Researcher: The target is an ACT domain-containing protein from Betaproteobacteria, possibly just one domain of it. Its site spans a helix, the neighbouring strands and their loops.

Target sequence: MKSIKLITEDKPGAMADIVDLLAGQNINIQKIEGEVVDRFAVFELVVDRLDDAMHLFHQHGMRAVSDDLITIRIPDQPGALARVTRELKDAKLSLRGISTLQRQDGYCFVALSTDDDAVARELLKDVLL

Starting minibinder, 71 residues: SKIEELKNEAGAIIAQYGEDLYEIFMENVYADDFVNVAMSVANSIAKMTDDQDQLYYLLDLIMEYDDELRQ

Modeller: The structures and outcomes here are all computed predictions of binding, with nothing measured. The binder meets the site with its third and fourth helices, and each candidate is compared with the current lead, initially the starting design.

Researcher: How does Q52D/D67N, in the binder's fourth helix, fare?

Modeller: It ranks lower. In the lead, Gln52 rests against target Ser94 and hydrogen-bonds to the Leu95 backbone, while Asp67 meets target Pro78 and bonds to the Gly79 backbone. The candidate cannot be placed reliably, so its contacts are unknown, and neither change can be singled out.

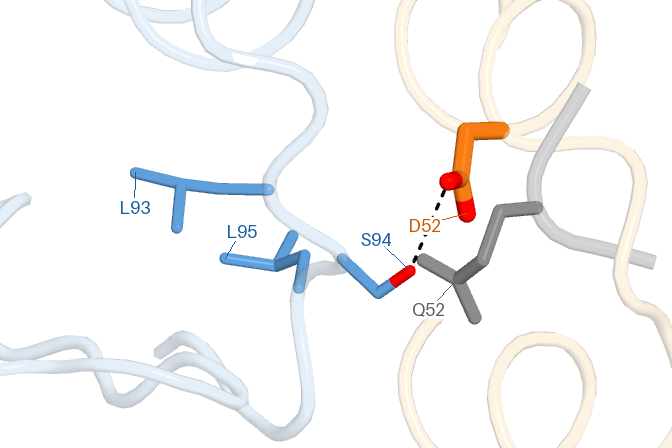
Q52D near target Leu93, Ser94 and Leu95, with the old side chain gray, the new one orange and target residues blue. Here and below, any dashes link polar atoms that lie close in one sampled model; the text follows the consensus of the predictions, so the two can differ.

Researcher: What about D67W?

Modeller: It ranks about level, so the lead stays. Tryptophan gives up the bond to target Gly79 but lies against Gln77 and Pro78. Elsewhere, binder Asp53 gains a salt bridge to target Lys89, while binder Tyr56 and Met63 lose some packing. These shifts may cancel.

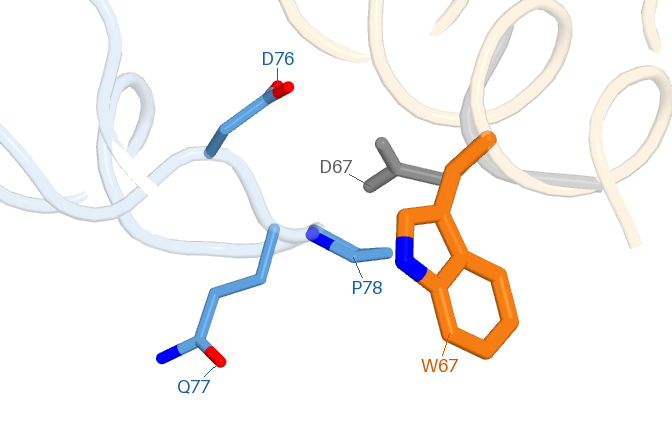
D67W near target Asp76, Gln77 and Pro78, with the old binder overlaid on the new pose.

Researcher: And D66K/R70Q, near the binder's C-terminus?

Modeller: That pair ranks lower. It removes salt bridges from Asp66 to target Arg103 and from Arg70 to target Asp76. Lysine might also repel Arg103, though there is no dependable structure to show it.

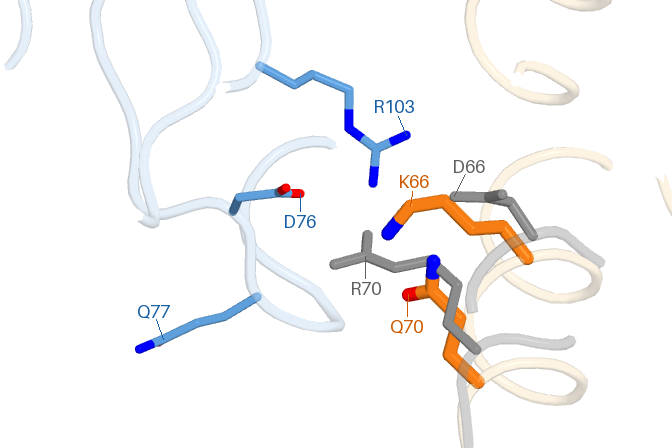
D66K/R70Q with target Asp76, Gln77 and Arg103.

Researcher: What does D67A do?

Modeller: Alanine ranks lower, with its placement uncertain. Since tryptophan holds level without the bond to target Gly79, the cost may come from having too little side chain to cover Pro78.

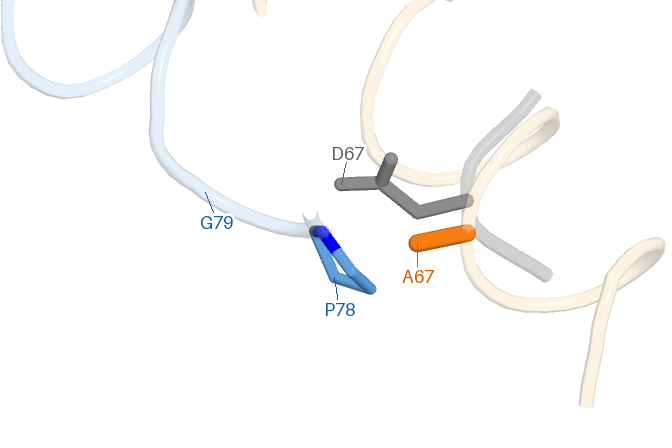
D67A beside target Pro78 and Gly79.

Researcher: And R70S?

Modeller: The ranking hardly moves, and the lead keeps arginine. Serine makes no lasting contact, losing the salt bridge and backbone hydrogen bond to target Asp76. It also removes a positive charge near target Arg103, which may compensate.

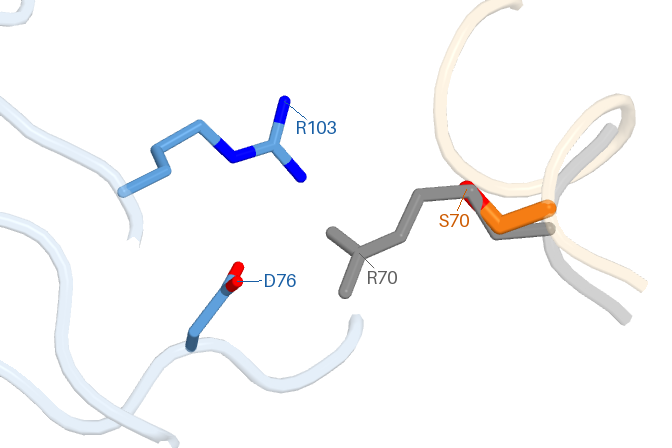
R70S with target Asp76 and Arg103.

Researcher: How about Y56L/D67Y, both in the fourth helix?

Modeller: This candidate ranks lower. Binder Tyr56 nestles among target Thr85, Leu88, Lys89 and Leu95 and hydrogen-bonds to the Leu93 backbone. Leucine's side chain cannot make that bond, but the new arrangement is unclear and the change at 67 may contribute.

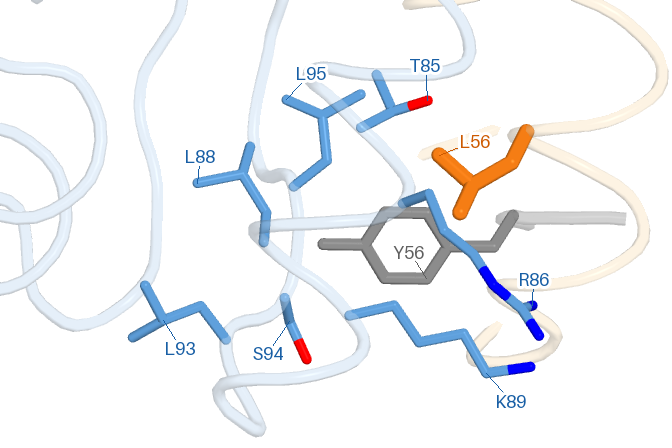
Y56L among target Thr85, Leu88, Lys89, Leu93 and Leu95.

Researcher: What happens with V35L/Y56N, which also alters the third helix?

Modeller: It ranks far lower, without a trustworthy pose. Binder Val35 only grazes target Thr100 and Arg103, so I suspect the loss of tyrosine's broad packing, although this pair cannot establish that.

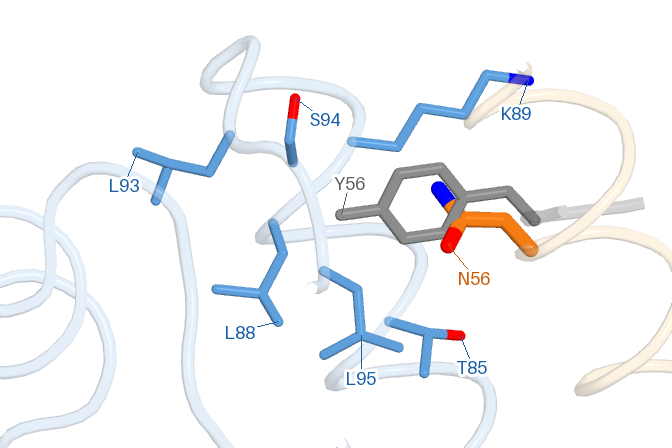
Y56N among target Thr85, Leu88, Lys89, Leu93 and Leu95.

Researcher: And Y56F alone?

Modeller: Phenylalanine also ranks far lower, and its contacts are unresolved. It keeps the ring and lacks only the hydroxyl, suggesting that tyrosine's hydrogen bond to the target Leu93 backbone matters greatly.

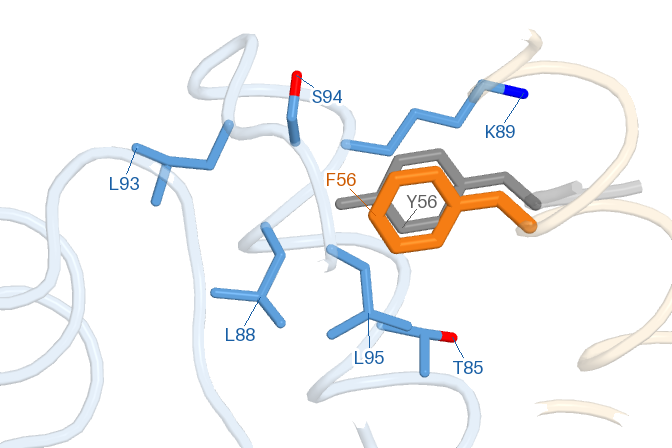
Y56F with target Leu88, Lys89, Leu93 and Leu95.

Researcher: What of L59R, a turn further along?

Modeller: That ranks far lower. Binder Leu59 sits against target Ile98, a hydrophobic pairing. No reliable complex emerges with arginine, plausibly because a long, charged side chain is costly to bury there.

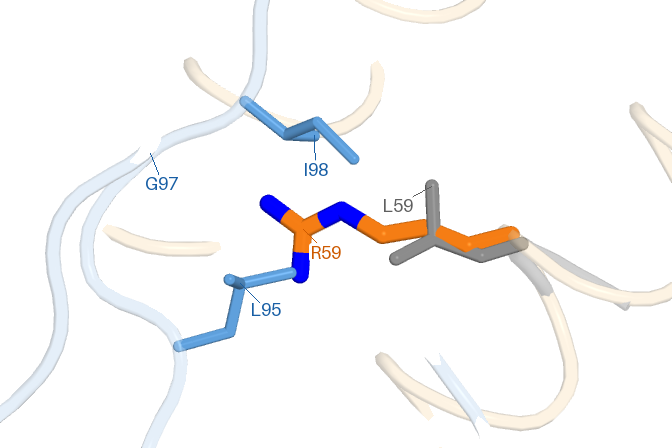
L59R overlaid on the earlier design's pose, near target Leu95, Gly97 and Ile98.

Researcher: And L55F, in the same helix?

Modeller: Its rank is essentially unchanged, so it is not kept. Leucine just brushes target Leu95, whereas phenylalanine packs against it. Binder Arg70 meanwhile loses its packing with target Arg103, perhaps offsetting the gain.

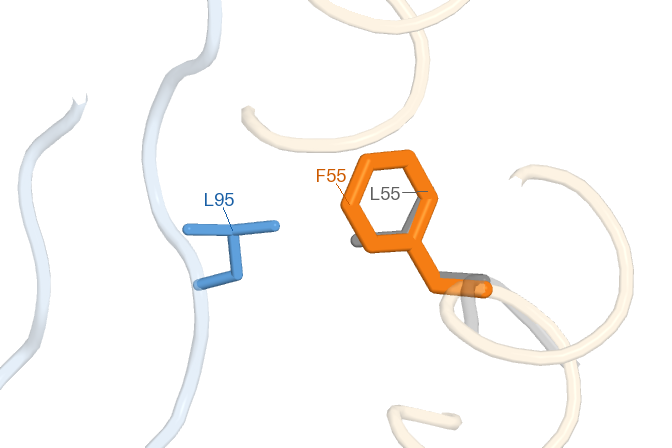
L55F beside target Leu95.

Researcher: How does V35L do by itself?

Modeller: It ranks higher and becomes the current lead. The longer leucine settles against target Thr100, which valine scarcely reaches, and binder Met39 gains contact with target Ile98. Closer packing probably explains the rise. This also points to Y56N as the problem in the earlier pair.

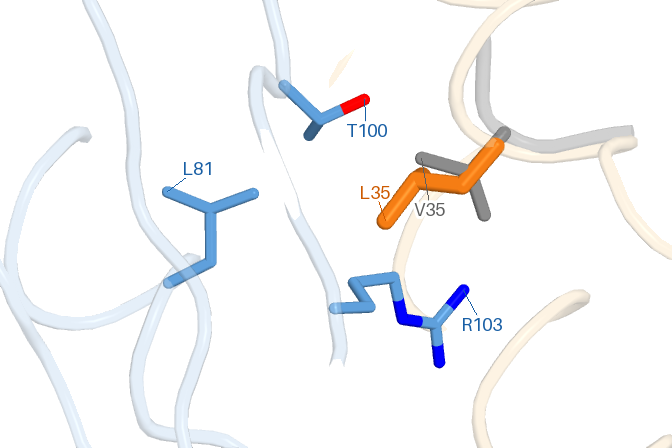
V35L with target Leu81, Thr100 and Arg103.

Researcher: What about N36D, next door?

Modeller: This ranks higher and is carried forward. In the V35L lead, Asn36 only skims target Arg63 and Thr100, whereas aspartate hydrogen-bonds to Thr100. Its negative charge may also suit nearby Arg63. The gain comes despite lost packing by binder Leu35 and Arg70.

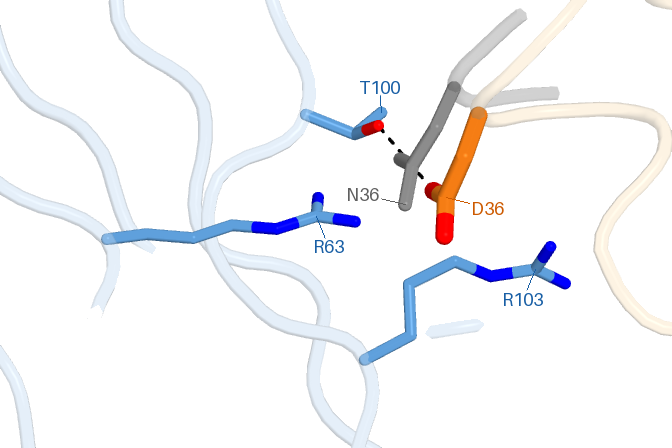
N36D with target Arg63, Thr100 and Arg103.

Researcher: And M39L/M63F, one in each contacting helix?

Modeller: Together they rank higher, giving a new lead. Met39 touches target Leu81 and Ile98, while leucine touches Ile98 and Ser99. Phe63 keeps methionine's partners, target Leu81, Ala82 and Thr85. Binder Leu35, Asn43 and Leu59 also gain packing. Less flexible hydrophobic side chains may fit more snugly, but neither change can take the credit alone.

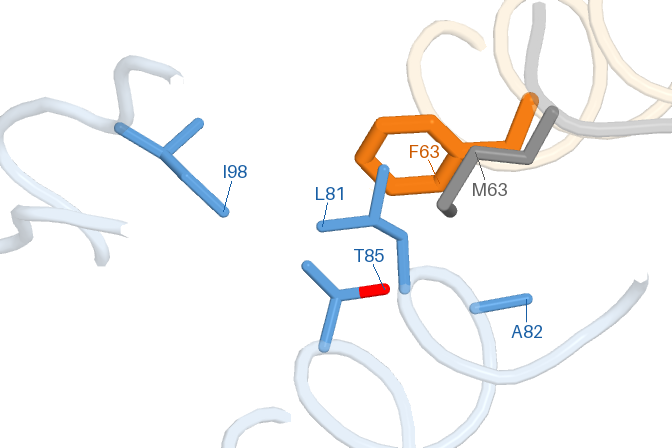
M63F with target Leu81, Ala82, Thr85 and Ile98.

Researcher: What does N43L/F63A do to those same helices?

Modeller: It ranks far lower. Binder Asn43 contacts target Gly97 and hydrogen-bonds to the Ile98 backbone, a bond leucine cannot supply. Alanine removes the ring lying against the target helix. Either loss could matter, and the candidate's pose is too uncertain to say more.

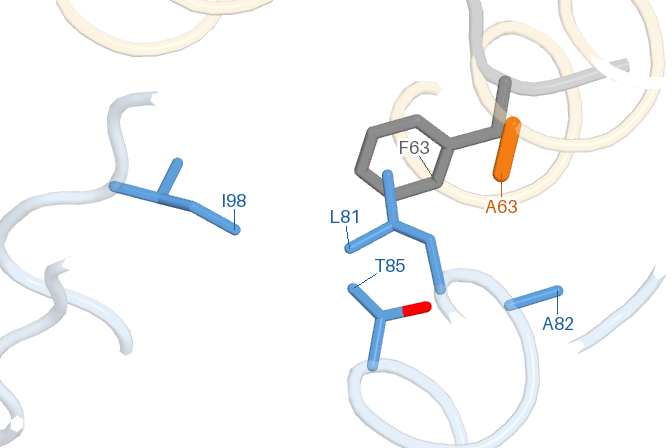
F63A with target Leu81, Ala82, Thr85 and Ile98.

Researcher: How about Y56T?

Modeller: Threonine ranks far lower than the current lead. Of tyrosine's target partners it keeps only Lys89, losing the Leu93 backbone bond. Packing shifts elsewhere, and a new salt bridge from binder Asp53 to target Lys89 apparently cannot make up for the shorter side chain.

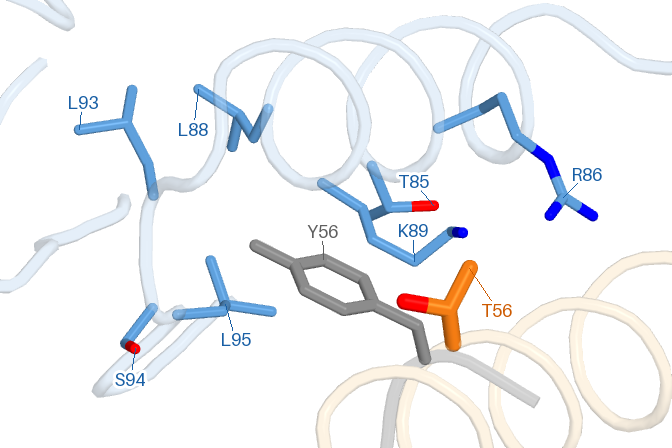
Y56T among target Thr85, Leu88, Lys89, Leu93 and Leu95.

Researcher: And Q52S?

Modeller: The two rank about the same, so glutamine stays. Serine replaces glutamine's packing against target Ser94 and its Leu95 backbone bond with a hydrogen bond to Ser94, seemingly an even trade.

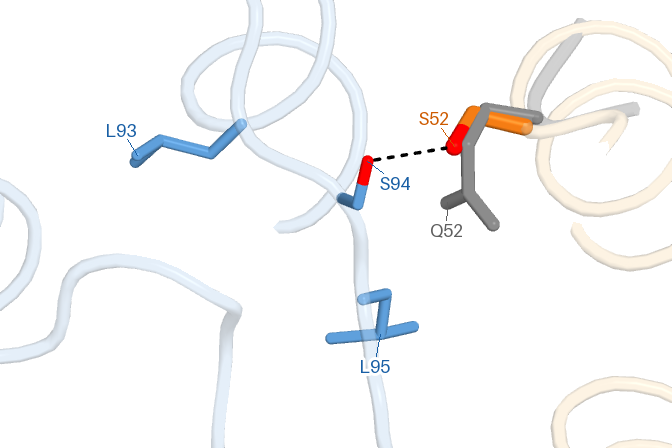
Q52S near target Leu93, Ser94 and Leu95.

Researcher: Which design is best overall?

Modeller: The one carrying V35L/N36D/M39L/M63F. It ranks far higher than the start, and its confidently predicted interface includes a salt bridge from binder Asp36 to target Arg63.

Its sequence: SKIEELKNEAGAIIAQYGEDLYEIFMENVYADDFLDVALSVANSIAKMTDDQDQLYYLLDLIFEYDDELRQ

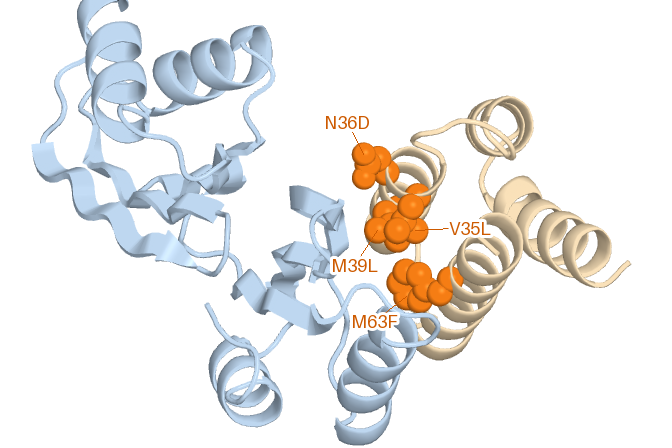
The whole final complex, with the target pale blue, the binder pale orange and side chains that differ from the start as orange spheres.

Researcher: So what does this target want from a binder?

Modeller: The predictions favor a hydrophobic centre flanked by hydrogen bonds to the target backbone. Binder position 56 wants tyrosine, apparently for both its ring and its hydroxyl. Leucine suits 35, against target Thr100, and 59, against Ile98. Binder Leu39 and Phe63 are favored as a pair, covering the target's strand and helix.

Among polar positions, they favor aspartate at 36, facing target Arg63 and Thr100. Binder Asn43 and Asp66 look worth keeping, though that evidence comes from paired changes. There is room for serine at 52 or 70, phenylalanine at 55 and tryptophan at 67. The predictions argue against replacing Tyr56, putting arginine at 59, trimming 67 to alanine, or making the paired changes Q52D/D67N, D66K/R70Q and N43L/F63A.